User: The target is the anti-anti-sigma factor from Asanoa.

Target sequence: MPIDSASAGVDTARIRLVGEFDGANAGLLHDEVLALLSRIRLSRIVVDMHLVTLADSTALGTLVSCHRAAAAAGAVLTIEAPSPFVRRVLWVSGLQGLFGLAPPAVVASPRA

Starting binder: NDDDDDDDEELKRIRFYFLILYLYAFDDDDGKELFREFIRIIVRALARGEDLRDLVDEANALFYDFYPRKRARQ

Co-folded model of the target and the binder:
């Protein structure tokens, strides 16, 4: 499955992931991110997960690698529309801020 | 002194481990693998509705096996 990358603006690139995001295709994302960073002067890469049905630990670890590579090139990698499950995984691990995600609505006073 | 959030201590410990791995271990393959294993146990625990205390126990075991050898070389 090709990862669909499209420019969202002059200095922003958008990568849309579709279907299962796992160890079998996480390297394709990493390669695409590196290619974009080497060819285009970007300030932001947005990984759209709206159509992702499954993400495993290899894939999520690869997103961290991609974020580090973007940061080294002066860009920020963010995630858009992860599933509620992926969002919970990122929240438990504390990685949601790395990817520009607000925490879920878990506040200091969940009761009245 | 809010003692009504038991999960807060579990989350702090899990996030501390991820922070340490991110800062000190992510640059080599063994550290990346441990990082992935931490994500894997979180994924499993959330998918199965497991208690965060059980998750922390597993994370402690993984971290103790890896991190003391790296830090406390004797």
């Amino acid at each position: 499955m090709p990862i669909d990358s499209a420019s969202a603006g002059v200095d922003t690139a958008r990568i849309r992931l579709v279907g299962e995001f796992d160890g079998a295709n996480a390297g394709l994302l990493h390669d695409e991110v590196l290619a974009l960073l080497s060819r285009i002067r970007l300030s932001r890469i947005v990984v759209d997960m709206h159509l992702v049905t499954l993400a495993d630990s290899t894939a999520l670890g690869t997103l961290v690698s991609c974020h580090r590579a973007a940061a080294a090139a002066g860009a920020v990698l963010t995630i858009e529309a992860p599933s509620p499950f992926v969002r919970r995984v990122l929240w438990v691990s504390g990685l949601q801020g790395l990817f520009g995600l607000a925490p879920p609505a878990v506040v200091a006073s969940p009761r009245a | 002194n809010d003692d009504d959030d038991d999960d807060d201590e579990e989350l702090k410990r899990i996030r501390f481990y991820f922070l340490i791995l991110y800062l000190y271990a992510f640059d080599d393959d063994d550290g990346k693998e441990l990082f992935r294993e931490f994500i894997r146990i979180i994924v499993r625990a959330l998918a199965r509705g497991e208690d965060l205390r059980d998750l922390v126990d597993e994370a402690n075991a993984l971290f103790y096996d890896f991190y003391p050898r790296k830090r406390a070389r004797q």

All structures and binding effects here are predicted by computation, not measured in a laboratory.

What does D5->L + I14->E + R36->H do to the binder?

Reply: Binder D5 has no steady contact, I14 in helix 1 rests on target V92, and R36 in helix 2 meets target S57 and T58. The replacements are expected to reduce affinity greatly, and no reliable pose emerges. A charge beside nonpolar V92 may be costly, though the effects cannot be separated. The starting binder remains the working design.

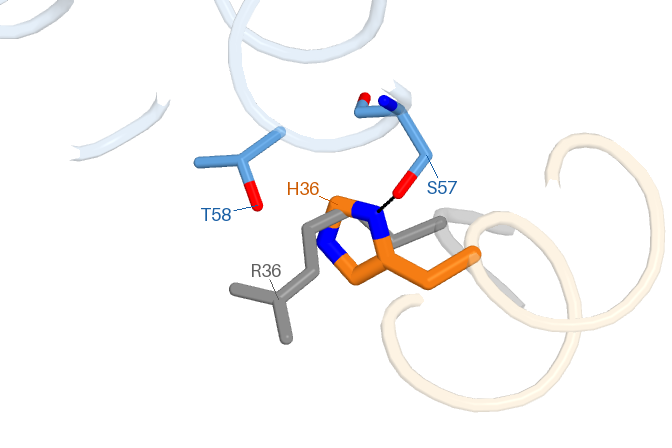
R36->H beside target S57 and T58, with the old side chain gray, the new one orange and target residues blue. Only one of the repeated predictions is pictured each time, with dashes for its possible hydrogen bonds; some don't hold up in repeat predictions, and the text doesn't count them.

User: What about F18->I + F26->V + I39->A?

Reply: Binder F18 touches target S93, loop residue F26 covers target V64, S65 and R68, and I39 meets target S57 and L60. A large reduction in affinity is expected. The binder cannot be placed confidently, perhaps because shrinking all three removes too much hydrophobic packing.

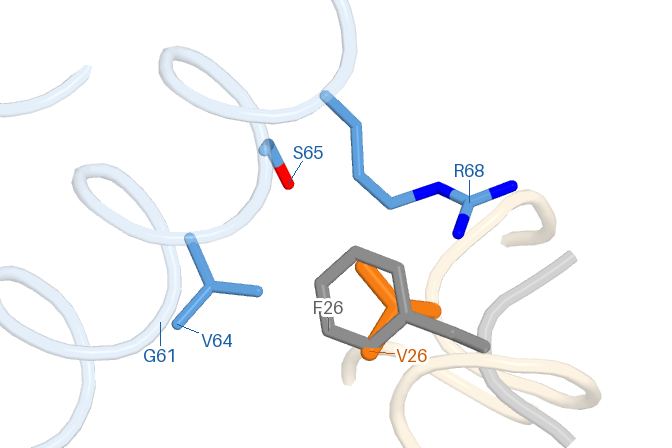
F26->V near target G61, V64, S65 and R68.

User: And F18->W + F26->L?

Reply: The original rings contact target S93 and the patch around target V64, respectively. This pair is also expected to reduce affinity sharply. No dependable pose shows why, though a bulky tryptophan could crowd the surface near S93.

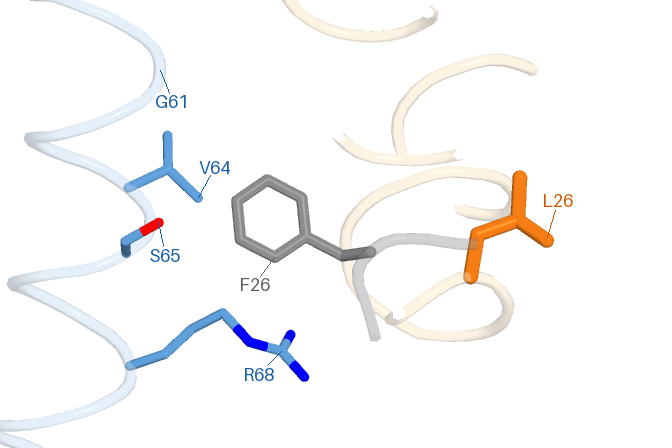
F26->L laid onto the working design's pose, near target V64, S65 and R68.

User: How does D5->N + R15->Y + L55->G fare?

Reply: Binder R15 in helix 1 hydrogen-bonds to the target W91 backbone and lies against target S93 and G94. Binder D5 has no steady partner, and L55 grazes target V92. Affinity is expected to fall steeply, with the pose unresolved. Tyrosine may miss arginine's hydrogen bond, and glycine may loosen helix 3.

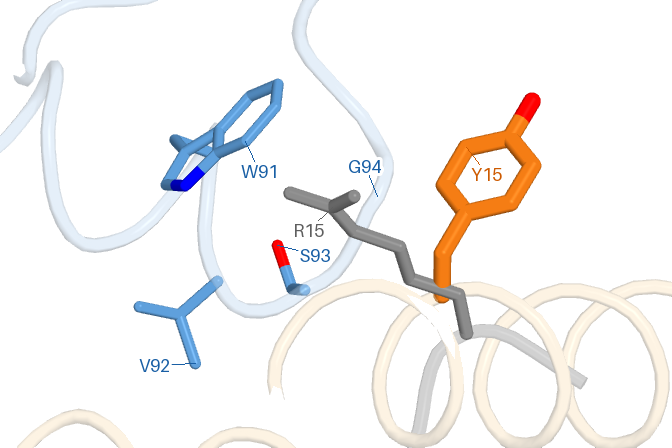
R15->Y beside target W91, V92, S93 and G94.

User: What happens with F18->Y + Y22->F?

Reply: Binder F18 meets target S93. Y22, late in helix 1, sits against target V64, R68 and L98, and its backbone hydrogen-bonds to R68. The design is expected to reduce affinity greatly and has no trustworthy pose. Only hydroxyl groups change, so burying one at 18 or losing one at 22 may be unfavorable.

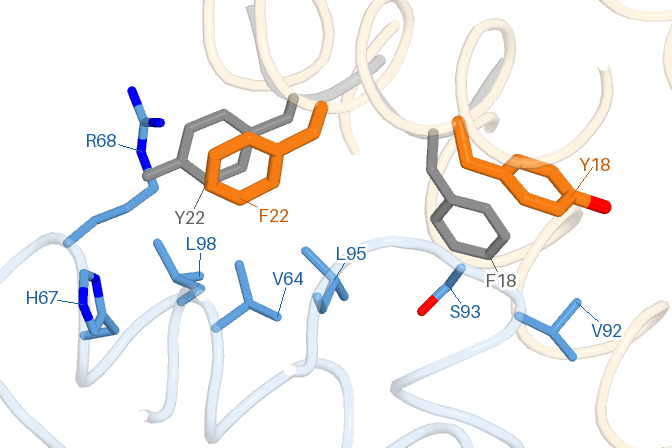
F18->Y + Y22->F among target V64, H67, R68, S93 and L98.

User: What of I39->K + L46->F + A47->E?

Reply: All lie in binder helix 2. I39 meets target S57 and L60, L46 nestles among target F85, R88, V89 and V92, and A47 touches F85. Greatly reduced affinity is expected. No clear pose forms, plausibly because two charges and a larger ring suit this mostly nonpolar surface poorly.

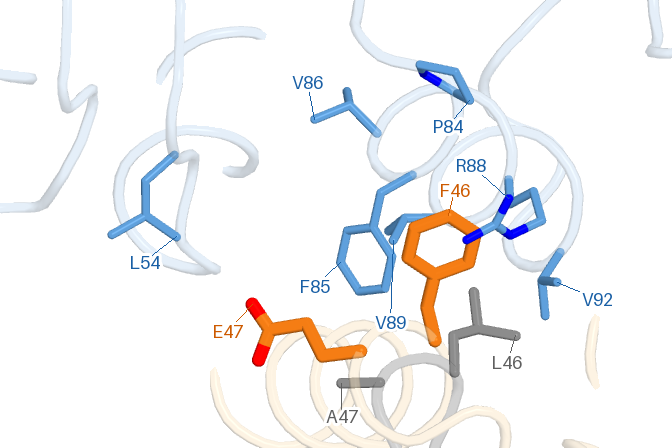
L46->F + A47->E laid onto the working design's pose, near target F85, R88, V89 and V92.

User: And Y22->E + L55->R?

Reply: Binder Y22 leans on target V64, R68 and L98, while L55 brushes target V92. These replacements are expected to reduce affinity severely. Binder E22 keeps only the backbone bond to R68 and R55 has no steady contact, although F35 gains target G61. Losing the ring's packing is a likely contributor.

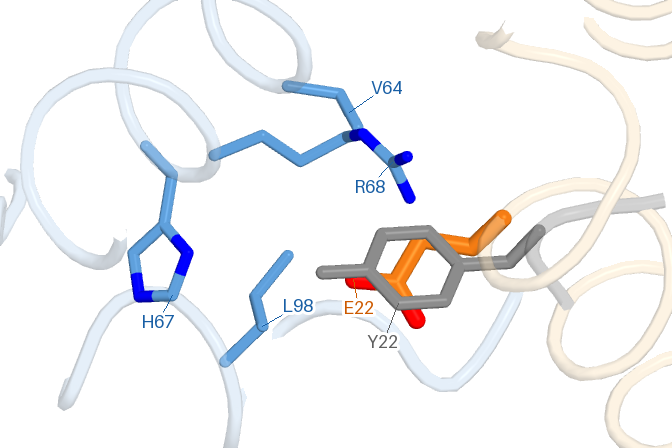
Y22->E near target V64, H67, R68 and L98.

User: What does D5->E + A47->S do?

Reply: Binder D5 has no steady contact, and A47 rests on target F85. Affinity is expected to stay about the same, so neither replacement is kept. E5 stays free and S47 only skims F85. Binder F35 gains target G61, F26 loses target S65, and D27 loses its salt bridge to target R68. These shifts may be minor or may cancel.

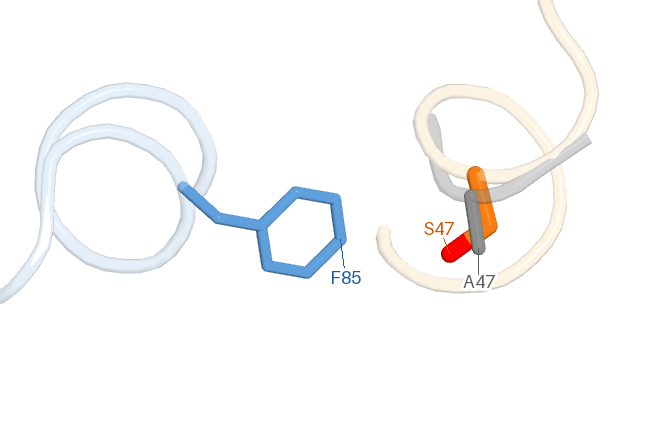
A47->S beside target F85.

User: How about R15->Y + F26->L?

Reply: Binder R15 bonds to the target W91 backbone, and F26 covers target V64, S65 and R68. The expected result is a large reduction in affinity, without a reliable pose. Losing arginine's hydrogen bond could matter again, but neither replacement appears alone.

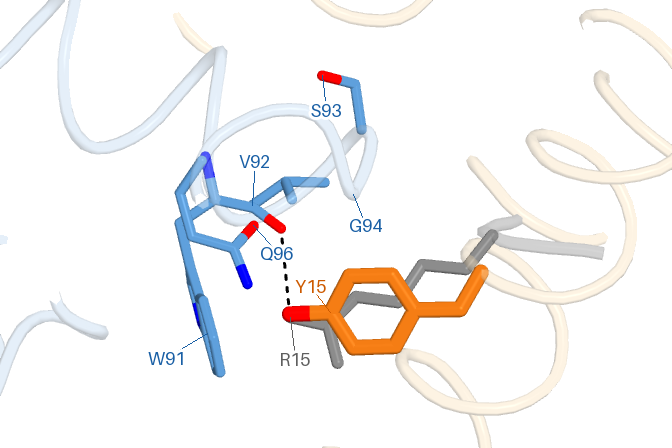
R15->Y near target W91, G94 and Q96.

User: What follows from F18->G + L19->R + F26->A?

Reply: Binder F18 touches target S93, L19 has no steady partner, and F26 contacts target V64, S65 and R68. This combination is expected to enhance affinity and becomes the working design. G18 only brushes target S93 and L95, R19 grazes target S93 and G94, and A26 makes no steady contact. Meanwhile, binder R15 gains packing against target W91 and V92 and a hydrogen bond to target Q96.

Removing bulk may let helix 1 settle more favorably, which would fit the poor predictions for designs with isoleucine, tryptophan or tyrosine at 18. Still, the credit belongs to the three replacements together.

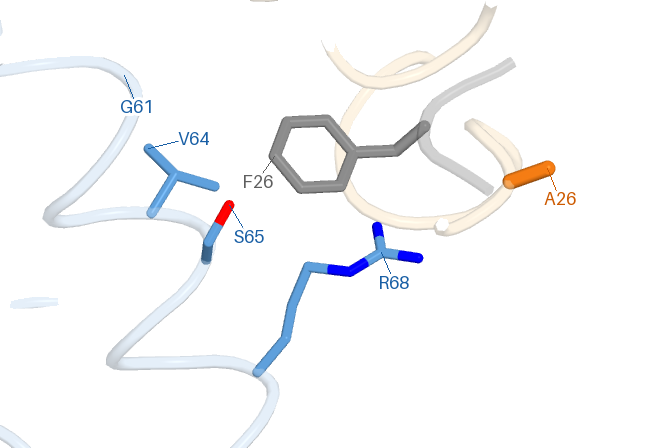
F26->A near target G61, V64, S65 and R68.

User: On that background, what does K32->Q + D65->R do?

Reply: Neither binder K32 in helix 2 nor D65 in helix 3 steadily touches the target. Essentially unchanged affinity is expected, and the working design stands. Q32 grazes target S65 and binder R65 stays free, while V43 gains target S57 and A47 loses target F85. Both replaced positions seem peripheral.

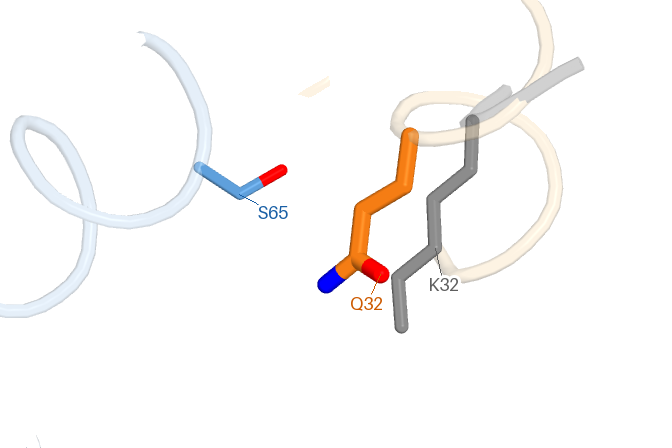
K32->Q beside target S65.

User: And Y22->E + K32->Q?

Reply: Binder Y22 now hydrogen-bonds to target H67, besides contacting target V64, R68 and L98. Binder K32 has no steady partner. The pair is expected to reduce affinity. E22 keeps the backbone bond, touches target V64 and L95, and forms a salt bridge with R68 as binder D27 loses its own. Binder A26 gains R68, and Q32 stays free. Trading one salt bridge for another probably cannot repay the lost H67 and L98 contacts.

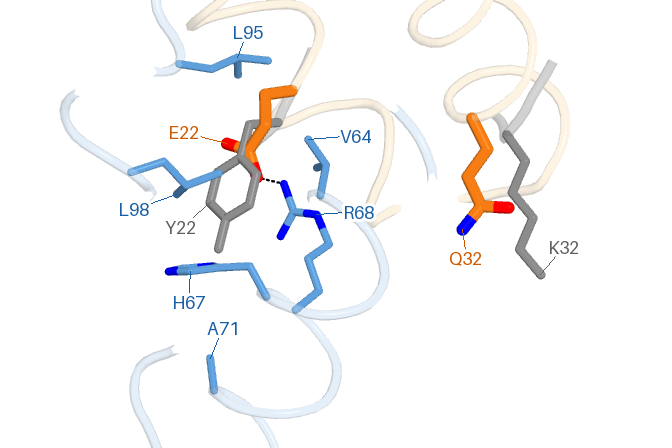
Y22->E + K32->Q with target V64, H67, R68, L95 and L98.

User: What about R15->Y + A47->P?

Reply: Binder R15 hydrogen-bonds to target Q96 and the W91 backbone, and A47 meets target F85. This design is expected to reduce affinity sharply. Its pose is uncertain, but tyrosine may fail to bridge those partners, and proline, lacking a backbone NH, may distort helix 2.

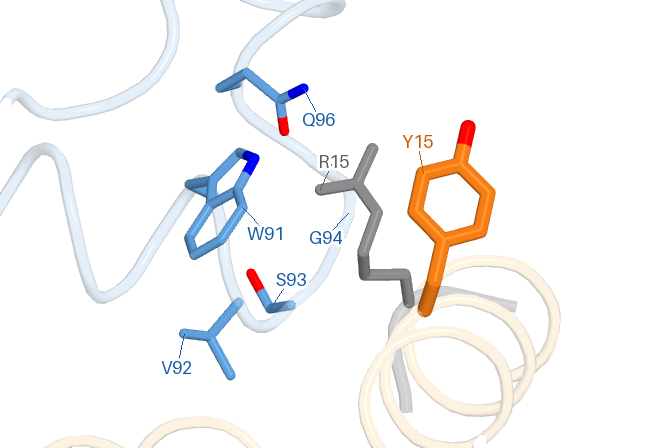
R15->Y beside target W91, V92, G94 and Q96.

User: How does A25->S + I39->L compare?

Reply: Binder loop residue A25 bonds through its backbone to target R68, and I39 touches target S57 and L60. No appreciable change in affinity is expected, so the working design stays. S25 hydrogen-bonds to R68, and L39 retains only L60. Binder Y22 gains target L95 but loses its bond to target H67, V43 gains target S57, and the D27 salt bridge disappears. Leucine probably preserves enough of isoleucine's hydrophobic bulk.

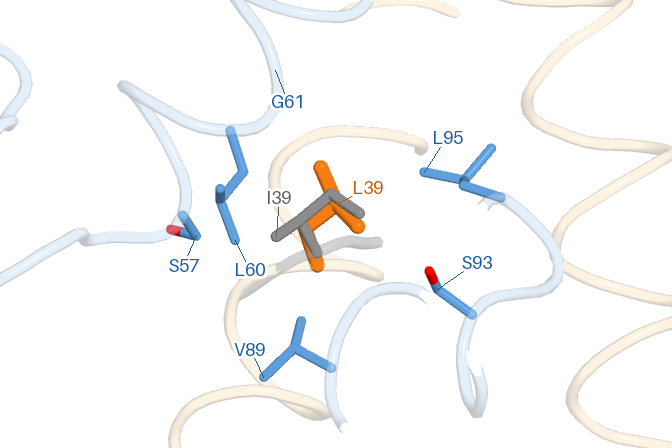
I39->L near target S57, L60 and V89.

User: What happens with Y22->F + R36->A + L46->I?

Reply: Binder Y22 bonds to target H67, R36 rests on target T58, and L46 contacts target F85, R88, V89 and V92. Reduced affinity is expected. F22 keeps the ring's packing but cannot bond to H67, A36 loses T58, and I46 keeps leucine's partners. Binder I39 also loses target L60, and D27 its salt bridge. Several small losses may add up.

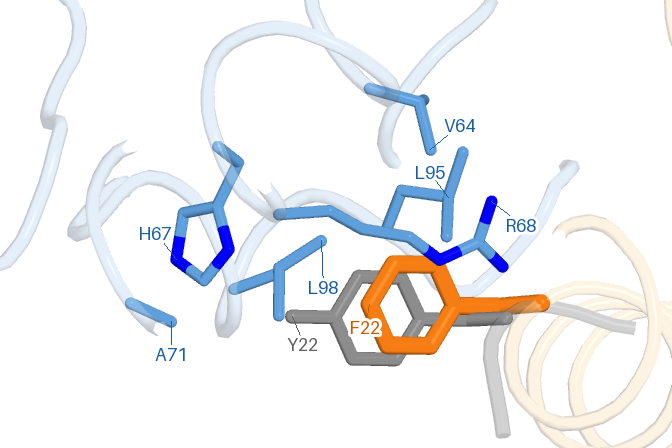
Y22->F beside target V64, H67, R68 and L98.

User: And F35->T + A47->I?

Reply: In binder helix 2, F35 lies against target V64 and L95, and A47 against target F85. The pair is expected to enhance affinity and is carried into the working design. T35 keeps only V64, and I47 sits on F85. Binder L21 gains a backbone hydrogen bond to target R68, while Y22 shifts its packing from V64 to target H67. Isoleucine may cover F85 more fully, and threonine may give neighbors room to adjust, but their contributions are not separated.

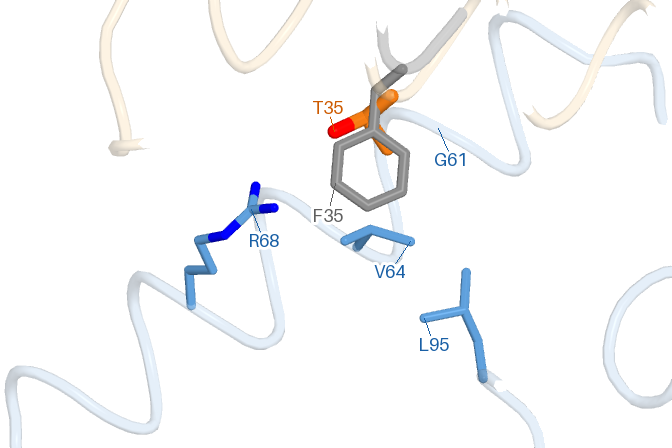
F35->T near target G61, V64, R68 and L95.

User: From there, what does R36->Q + L46->F do?

Reply: Binder R36 touches target T58, and L46 fits among target F85, R88, V89 and V92. These replacements are expected to reduce affinity. Both new residues keep those partners, yet binder I47 loses F85 and Y22 loses its packing on target H67. The larger ring may push its neighbor off F85.

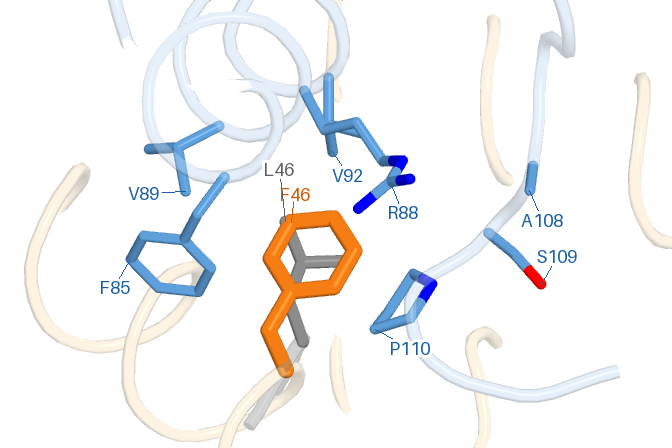
L46->F among target F85, R88, V89 and V92.

User: What about A26->N + L55->V?

Reply: Binder A26 only skims target R68, and L55 has no steady contact. Affinity is expected to hold roughly level, and neither replacement is retained. N26 still skims R68, V55 stays free, and binder Y22 regains target V64. Both replaced side chains probably contribute little to this interface.

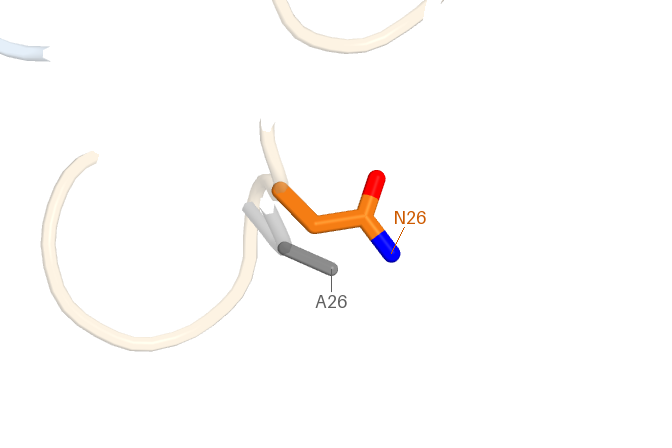
A26->N, with no target residue close enough to be drawn.

User: And R15->P + L21->V + R36->K?

Reply: Binder R15 bonds to target W91 and Q96, the L21 backbone bonds to target R68, and R36 touches target T58. A steep reduction in affinity is expected, with no credible pose. Proline cannot make arginine's hydrogen bonds and, together with beta-branched valine, may destabilize helix 1.

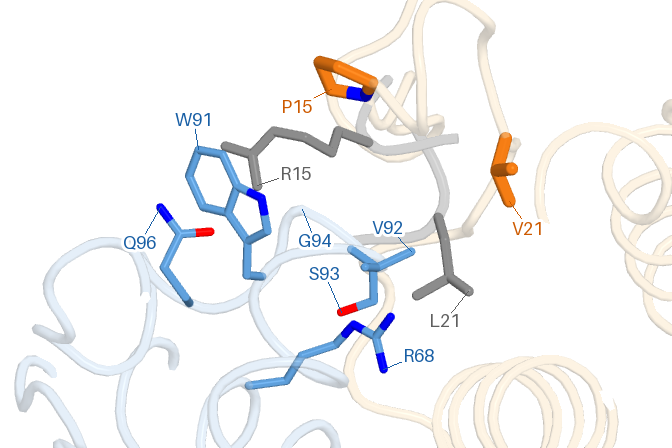
R15->P + L21->V laid onto the working design's pose, near target R68, W91 and Q96.

User: Which design is best overall, and what does this target want?

Reply: The best predicted design carries F18->G + L19->R + F26->A + F35->T + A47->I. It has a confidently modelled interface and is expected to enhance affinity over the start.

Final binder: NDDDDDDDEELKRIRFYGRILYLYAADDDDGKELTREFIRIIVRALIRGEDLRDLVDEANALFYDFYPRKRARQ

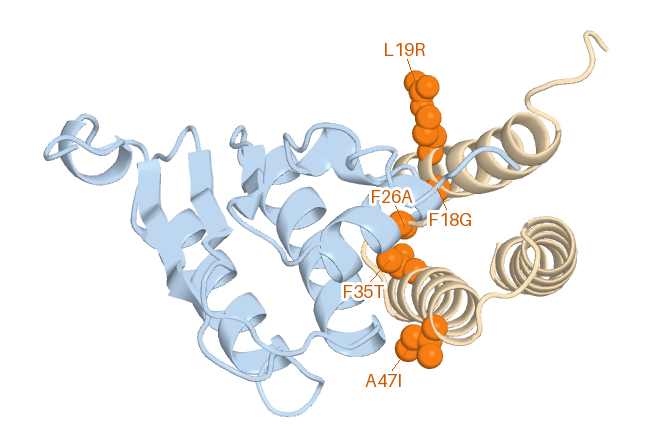
The final complex, with the target pale blue, the binder pale orange and side chains that differ from the start as orange spheres.

The predictions favor aliphatic side chains over the target's F85, V89 and V92 patch, supplied by binder L11, I14, I42, V43, L46 and I47. Isoleucine or leucine at binder 39 suits target L60, with binder R36 beside target T58.

On binder helix 1, they favor arginine at 15, reaching target Q96 and the W91 backbone, and tyrosine at 22, which combines packing on target L98 with a hydrogen bond to target H67. Target R68 is held by the binder backbone at 21, 22 and 25, so a salt bridge there appears optional. Small residues at binder 18 and 26 are favored together with R19, as is T35 together with I47.

Designs fare worse in the predictions when they replace binder R15, Y22, R36 or L46, put charges at 14, 39 or 47, or introduce proline into a contacting helix. Because every replacement comes with others, these preferences for individual positions remain inferences.